Engineer: The target is a LexA repressor DNA-binding domain-containing protein from Bacillota.

Target sequence: MVDDARIIDAIEELSGKGYPPTFRELMQEVGLRSPSTIKCRLEKLRRAGYVDWQPKQPRTLRVVRRV

Starting antibody Fv, numbered sequentially along each chain: VH: EVQLLESGGGLVQPGGSLRLSCAASGFTVSGYIGMWVRQAPGKGLEWVSGIGPGIDIIVYADSVKGRFTISRDNSKNTLYLQMNSLRAEDTAVYYCAYTDYDINENSETNIWGQGTMVTVSS VL: DIQMTQSPSTLSASVGDRVTITCRASQSVSTWLAWYQQKPGKAPKLLIYKASSLASGVPSRFSGSGSGTEFTLTISSLQPDDFATYYCQQEYRGRTFGQGTKVEIK

Computed backbone of the complex, before any changes:
């Protein structure tokens, strides 16, 4: 089971390359098997104000709040 | 008028417990990151714990894990710190604070209380 | 916890001096770094957030720079109100502080 803090950390770690990860890259990094699962988790995090992205534009995922 | 009022500090014996409260007025706490920061007499600032808005992302400093519990009651607009198994080294002024640095809006909120003293002594 | 190390621990300076304080993190914190000022008996006051953004009401003589593991707070021309203790705080994982830098009158 992957917690929300781990997902947030992974976005930052993958962005260390100089550009944001895709949802698929993030899914693989955190060990989730389903694109729908990572999308659901990211929508929850966006509603809570921790991440954001531009719909239908790849590589726009970013962290906007950290605890 | 924005205010944070800490309460619940005092003198307690080692091994004892205290519950700190931080009542907020003039803003709604549910949208902010809440935290507790302590400062021992004559010493520097030490972050203790934080709790994020929305979902319960909670973090603790290593020095307090397993002994302290942060919580938030949005209906009372109040942040809490339950401190158990207190030690002499927990003696400090405890500040509550709220922060929100919305990177999308280039805005910041940073609100501090005046602190409440906790003394752990035989 | 991520360790934050400030230098110097104490700095003696005169009004008008340029003051530079550095902060090093034990691992990268990206730009998730804040600077605080604290005077005796008072709560800390935010100066800089997100490494380089000036907080509301803070004089423009304060500036911050850096990313990753090394950060700098600069006061371009020290004023009497600036004699205080300064702390960096990483905000990447938890919110640990540096040990502080006391700026004293020379």
């Amino acid at each position: 089971m992957v917690d929300d803090a781990r997902i947030i950390d992974a976005i930052e770690e993958l962005s260390g390359k100089g550009y944001p990860p895709t949802f698929r890259e993030l899914m693989q990094e955190v060990g989730l098997r389903s694109p729908s699962t990572i999308k659901c988790r990211l929508e929850k995090l966006r509603r809570a104000g921790y991440v954001d992205w531009q719909p239908k534009q790849p590589r726009t995922l970013r962290v906007v709040r950290r605890v | 008028e924005v205010q944070l009022l800490e309460s619940g500090g005092g003198l307690v014996q080692p091994g004892g417990s205290l519950r700190l409260s931080c009542a907020a007025s003039g803003f709604t706490v549910s949208g902010y990151i809440g935290m507790w920061v302590r400062q021992a007499p004559g010493k520097g600032l030490e972050w203790v714990s934080g709790i994020g808005p929305g979902i319960d992302i909670i973090v603790y400093a290593d020095s307090v894990k397993g002994r302290f519990t942060i919580s938030r009651d949005n209906s009372k607009n109040t942040l809490y710190l339950q401190m158990n198994s207190l030690r002499a080294e927990d003696t400090a002024v405890y500040y509550c604070a709220y922060t929100d640095y919305d990177i999308n809006e280039n805005s910041e909120t940073n609100i501090w209380g005046q602190g409440t003293m906790v003394t752990v002594s035989s | 916890d991520i360790q934050m190390t400030q230098s110097p621990s104490t700095l003696s300076a005169s009004v008008g001096d340029r003051v530079t304080i550095t902060c090093r993190a034990s691992q990268s914190v990206s730009t998730w770094l804040a600077w605080y000022q604290q005077k005796p008996g008072k709560a800390p006051k935010l100066l800089i957030y997100k490494a380089s953004s000036l907080a509301s009401g803070v004089p423009s003589r304060f500036s911050g720079s850096g990313s990753g593991t090394e950060f700098t707070l600069t006061i371009s021309s020290l004023q009497p109100d600036d004699f205080a203790t300064y702390y960096c705080q990483q905000e990447y994982r938890g919110r640990t502080f540096g040990q502080g830098t006391k700026v004293e009158i020379k």

Analyst: All structures and binding effects here are computed predictions, not measurements.

Engineer: Does VH G50A/VL R93K gain or lose affinity?

Analyst: It gains predicted affinity and becomes the parent sequence. VH position 50 still only grazes target V67, and VL K93 drops arginine's salt bridge to target D9. VH I33 leaves V67, while VH G31 gains a backbone hydrogen bond to target R65. That bond may help, but neither mutation can be credited alone.

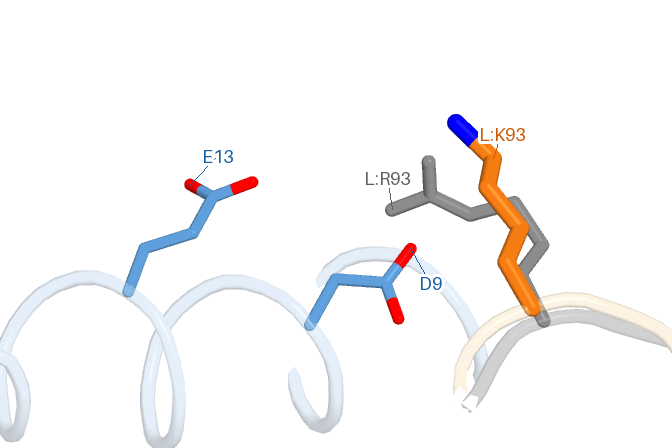
VL R93K near target D9 and E13, with the old side chain gray, the new one orange and target residues blue. In every panel, a dashed line is a polar contact in that particular model; some don't hold up in repeat predictions, and the text doesn't count them.

Engineer: What happens to binding with VH D100E/VL R95Q?

Analyst: It likely falls sharply. In the parent, VH D100 forms a salt bridge with target R65, while VL R95 hydrogen-bonds to the target's R66 backbone and rests against V67. The candidate has no reliable placement, so its contacts are unknown.

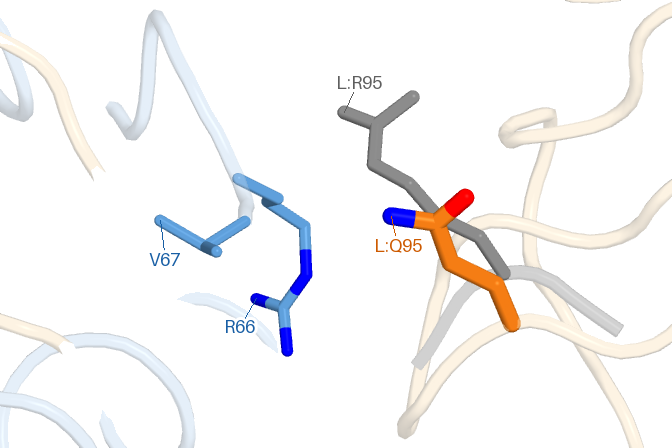
VL R95Q laid onto the parent's pose, beside target R66 and V67.

Engineer: Should I worry about VH I55V?

Analyst: No, predicted binding barely moves, and the parent stays. This CDR-H2 isoleucine touches target D4, K44, A48 and Y50. The shorter valine keeps no lasting contact, suggesting that this packing contributes little.

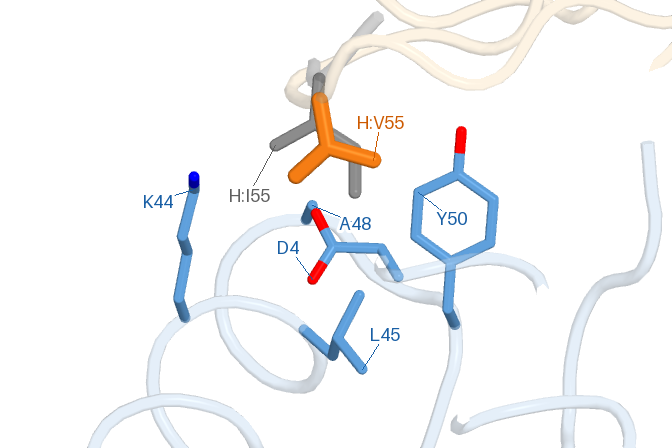
VH I55V with target D4, K44, A48 and Y50.

Engineer: Does VH Y101H/VL W32D raise or lower affinity?

Analyst: It lowers predicted affinity greatly. VL W32, in CDR-L1, hydrogen-bonds to target E12 and spreads its ring across V63 through R66. Aspartate merely brushes R66. VH position 101 loses a faint touch on target V64, and VH G31 and I33 lose R65. The missing ring is my main suspect, though it isn't isolated.

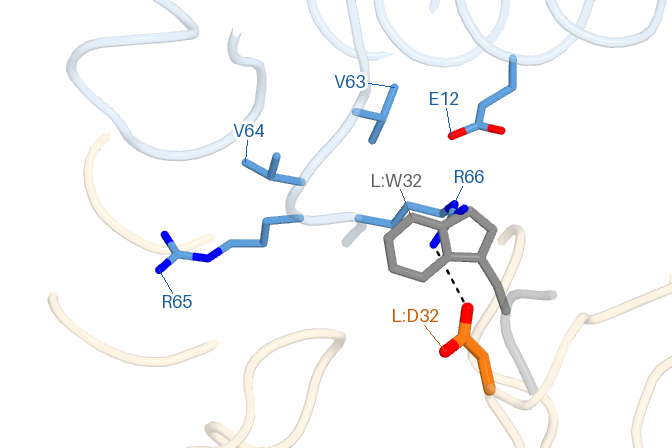
VL W32D with target E12 and V63 through R66.

Engineer: Where does binding go with VH I33F/I55V?

Analyst: Far down in the prediction, with no dependable pose. I55V alone is neutral, which points to I33F. In the parent, VH I33 lies against target R65, where a bulky ring may not fit.

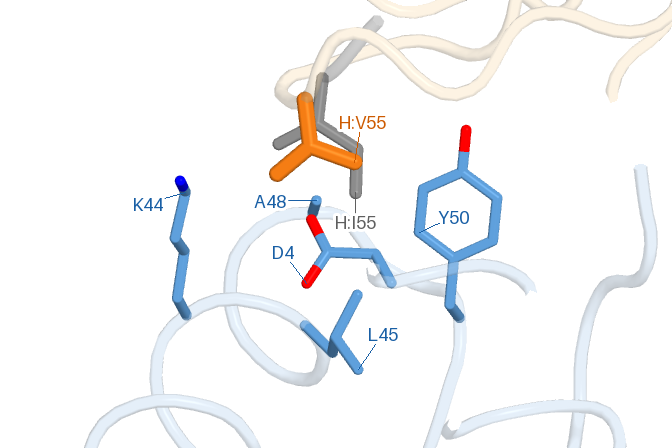
VH I55V with target D4, K44, A48 and Y50.

Engineer: Could VH D100Y wreck binding?

Analyst: No, it should enhance it, and this becomes the parent sequence. The CDR-H3 tyrosine gives up the salt bridge and only skims target R65, and VL R95 slips off target V67. However, VH I33, Y101 and I103 now settle against target V67, V64 and D52, respectively. That broader packing apparently outweighs the charge pair.

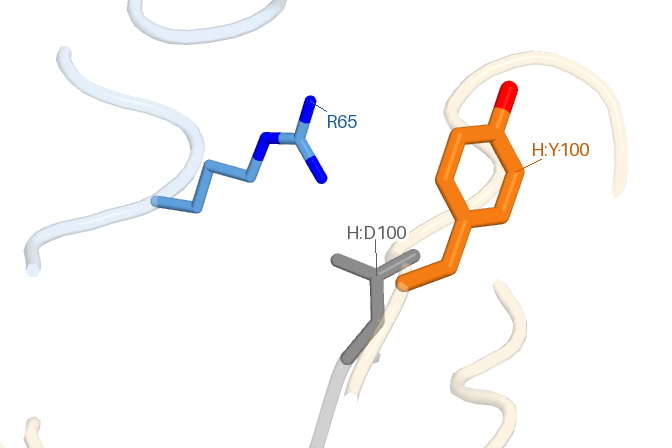
VH D100Y beside target R65.

Engineer: Is VH V29T/VL E91V a gain or a loss?

Analyst: A predicted gain, and it becomes the parent sequence. VH position 29 has no lasting target contact either way, and VL position 91 still just grazes target R66. The benefit may be indirect: VL K50 gains a hydrogen bond to the target's V64 backbone, and VL R95 regains V67.

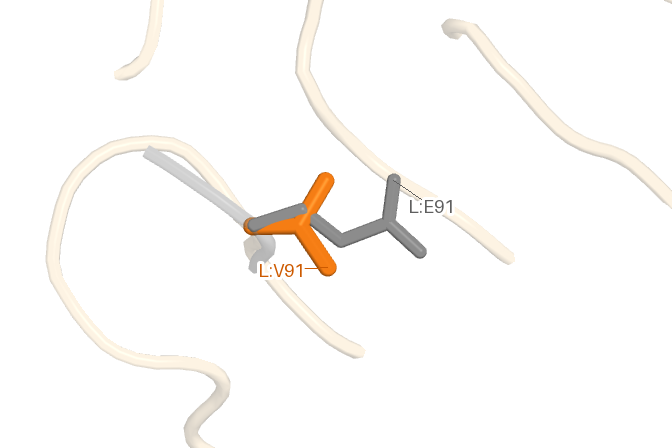
VL E91V, with no target residue close enough to draw.

Engineer: What does VL Y92Q do to binding?

Analyst: It likely stays put, so the parent is kept. Glutamine loses this CDR-L3 ring's packing against target E12 and R66 but preserves the backbone hydrogen bond to R66, while VH I55 picks up target K44. The ring seems dispensable here.

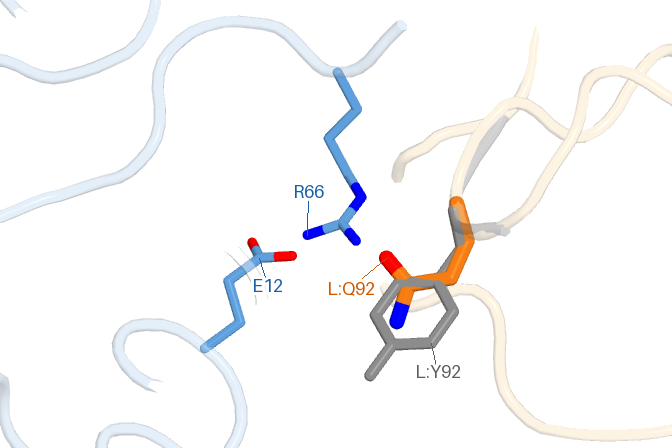
VL Y92Q with target E12 and R66.

Engineer: Is VH I103F cause for concern?

Analyst: Yes, binding is predicted to worsen. Phenylalanine covers target D52 and V64 as isoleucine does, but VL K50 loses its bond to the V64 backbone. The larger ring may disturb that neighboring contact.

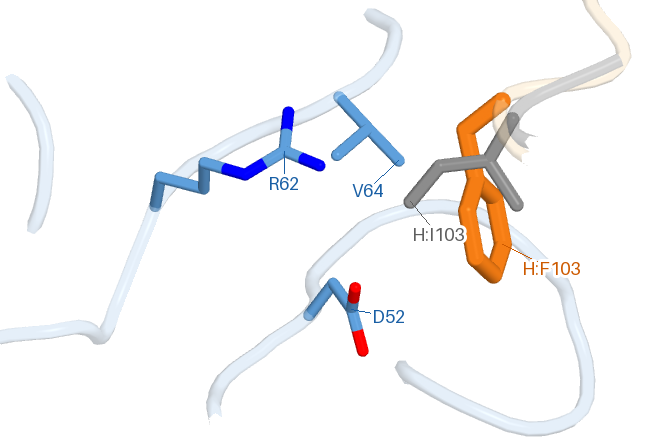
VH I103F with target D52, R62 and V64.

Engineer: Does affinity rise or fall with VH I55N/VL S30D?

Analyst: Neither, by prediction, so the parent stands. VH N55 lets go of target D4 and Y50, and VL D30 brings a like charge near target E12. VH P53 loses target Y50 and R65, but VH D56 now touches and hydrogen-bonds to Y50, perhaps compensating.

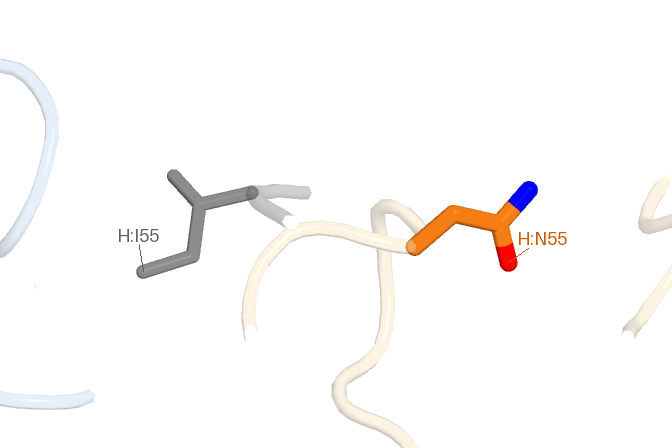
VH I55N, with the old binder laid onto the new pose and no target residue close enough to draw.

Engineer: How does binding respond to VH G52D/VL R95M?

Analyst: It likely plunges, and the pose becomes uncertain. In the parent, VH G52 sits just by target Y50 and V67, where aspartate may lack room. Methionine also lacks the polar tip with which VL R95 can bond to the target's R66 backbone. Either could be responsible.

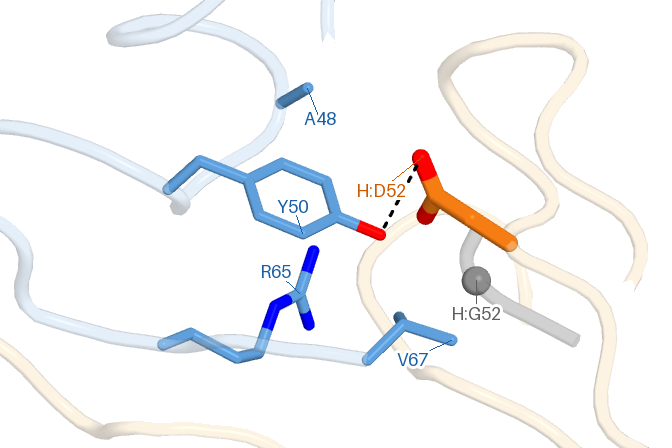
VH G52D with target A48, Y50, R65 and V67.

Engineer: Should VH T99I/VL Y92F worry me?

Analyst: Yes, predicted binding weakens. VL F92 keeps tyrosine's contacts with target E12 and R66. VH I99 loses threonine's light touch on target R65, and VL K50's bond to target V64 disappears. That suggests T99I, without proving it.

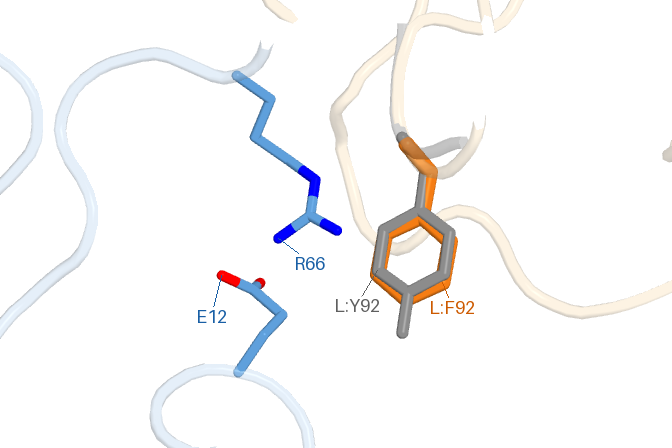
VL Y92F with target E12 and R66.

Engineer: Does VH A50G/VL W32N lose or gain affinity?

Analyst: It loses predicted affinity. VH A50 sits against target V67 in this parent, and glycine hardly reaches it. VL N32 only brushes target E12, giving up tryptophan's hydrogen bond and broad coverage. VH P53 also loses its backbone bond to target Y50. Both smaller residues probably leave gaps.

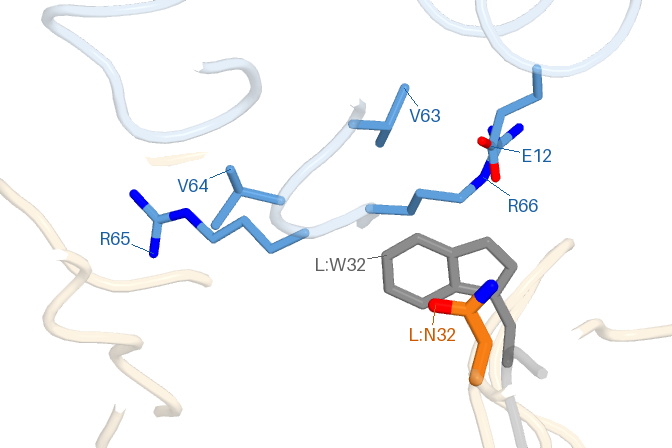
VL W32N with target E12 and V63 through R66.

Engineer: What happens with VL S30Y/R95Y?

Analyst: Binding likely drops steeply. VL Y30 presses against target E12, which serine only grazes, while VL Y92 loses its hold there. VL Y95 retains arginine's contacts with target R66 and V67. The contacts don't explain so large a loss.

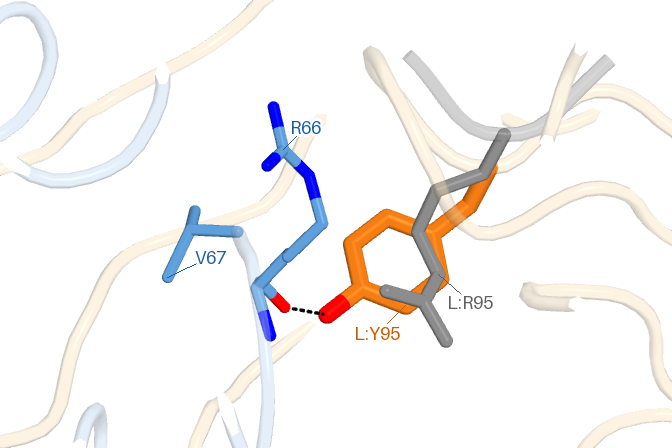
VL R95Y with target R66 and V67.

Engineer: Might VH I33K/T99V damage binding?

Analyst: Yes, severely, by prediction. VH K33 keeps target V67 but loses R65, plausibly through charge repulsion. VH V99 and G31 lose R65 too, and VH Y101 and I103 leave target V64 and D52. New hydrogen bonds from VL V91 and Y92 apparently cannot compensate.

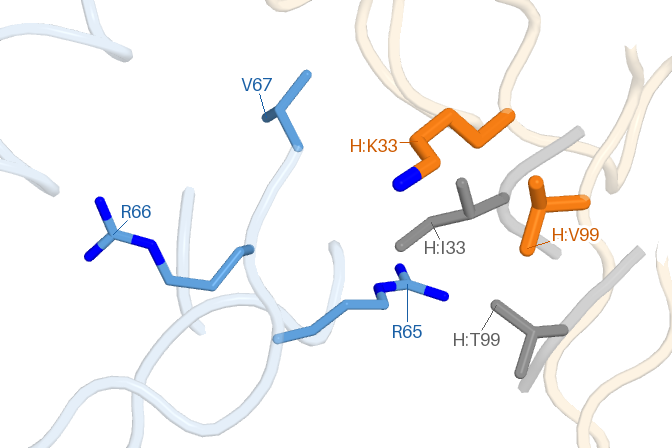
VH I33K/T99V with target R65, R66 and V67.

Engineer: Is affinity higher or lower with VH Y101D/VL Y92R?

Analyst: It is predicted to be far lower. VH position 101 trades target V64 for R65, VH I103 loses target D52, and VL K50 loses its V64 bond. VL R92 keeps only the backbone bond to target R66. Glutamine does likewise harmlessly, so I suspect the uncovered V64, though arginine's charge could also matter.

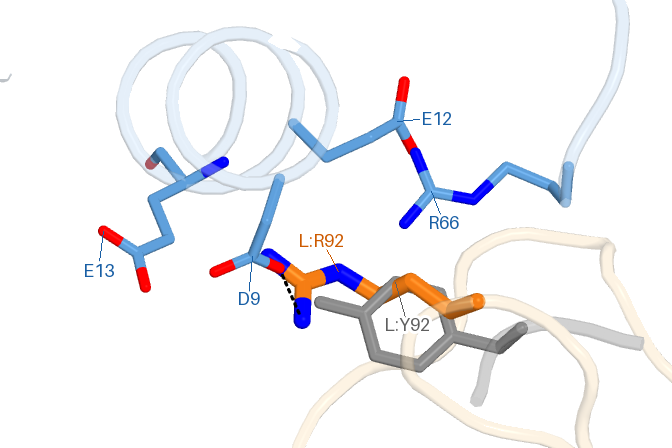
VL Y92R with target D9, E12, E13 and R66.

Engineer: What happens to binding with VH I55V on the current parent?

Analyst: It likely stays level, and the parent is retained. Valine loses target D4 and Y50, and VH P53 loses its backbone bond to Y50. Again, this edge appears forgiving.

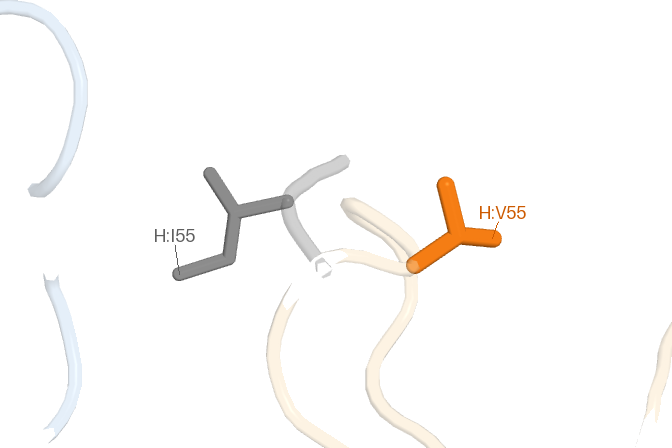
VH I55V, with the old binder laid onto the new pose and no target residue close enough to draw.

Engineer: Which design comes out best overall?

Analyst: The one carrying VH V29T/G50A/D100Y and VL E91V/R93K. Its modeled interface is confident, and it is predicted to bind far better than the starting antibody.

Final sequence: VH: EVQLLESGGGLVQPGGSLRLSCAASGFTTSGYIGMWVRQAPGKGLEWVSAIGPGIDIIVYADSVKGRFTISRDNSKNTLYLQMNSLRAEDTAVYYCAYTYYDINENSETNIWGQGTMVTVSS VL: DIQMTQSPSTLSASVGDRVTITCRASQSVSTWLAWYQQKPGKAPKLLIYKASSLASGVPSRFSGSGSGTEFTLTISSLQPDDFATYYCQQVYKGRTFGQGTKVEIK

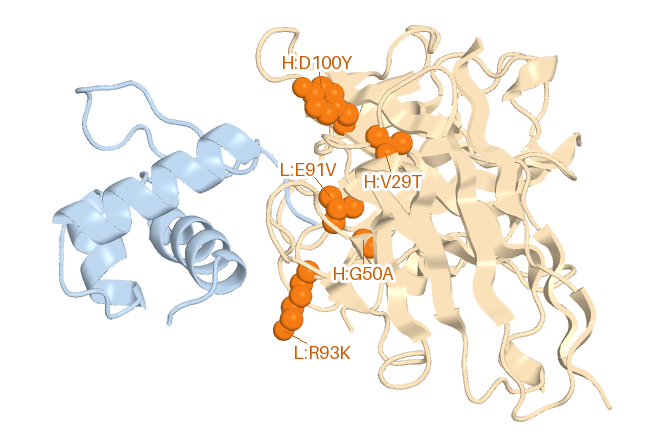
The final complex, with the target pale blue, the binder pale orange and side chains that differ from the start as orange spheres.

Engineer: What does this target want from a binder?

Analyst: The predictions favor close coverage of its C-terminal stretch, V63 through V67, together with E12. VL W32 supplies a broad ring and a hydrogen bond. VH I33, A50, I57 and V59 surround target V67 with aliphatic side chains, while VH Y101 and I103 cover target V64. Hydrogen bonds reach the target's backbone from VL K50 and R95, and VH G31 and VL Y92 bond to target R65 and R66 through their own backbones.

Salt bridges to target D9 and R65 appear expendable, and VH position 100 does better as tyrosine than aspartate. VH position 55 tolerates smaller residues, and VL position 92 accepts glutamine.

The predictions argue against a ring at VH position 103 and against bulk or positive charge at VH position 33. They also discourage shrinking VL W32 or replacing VL R95 or VH G52, T99 or Y101, although that evidence comes from paired mutations.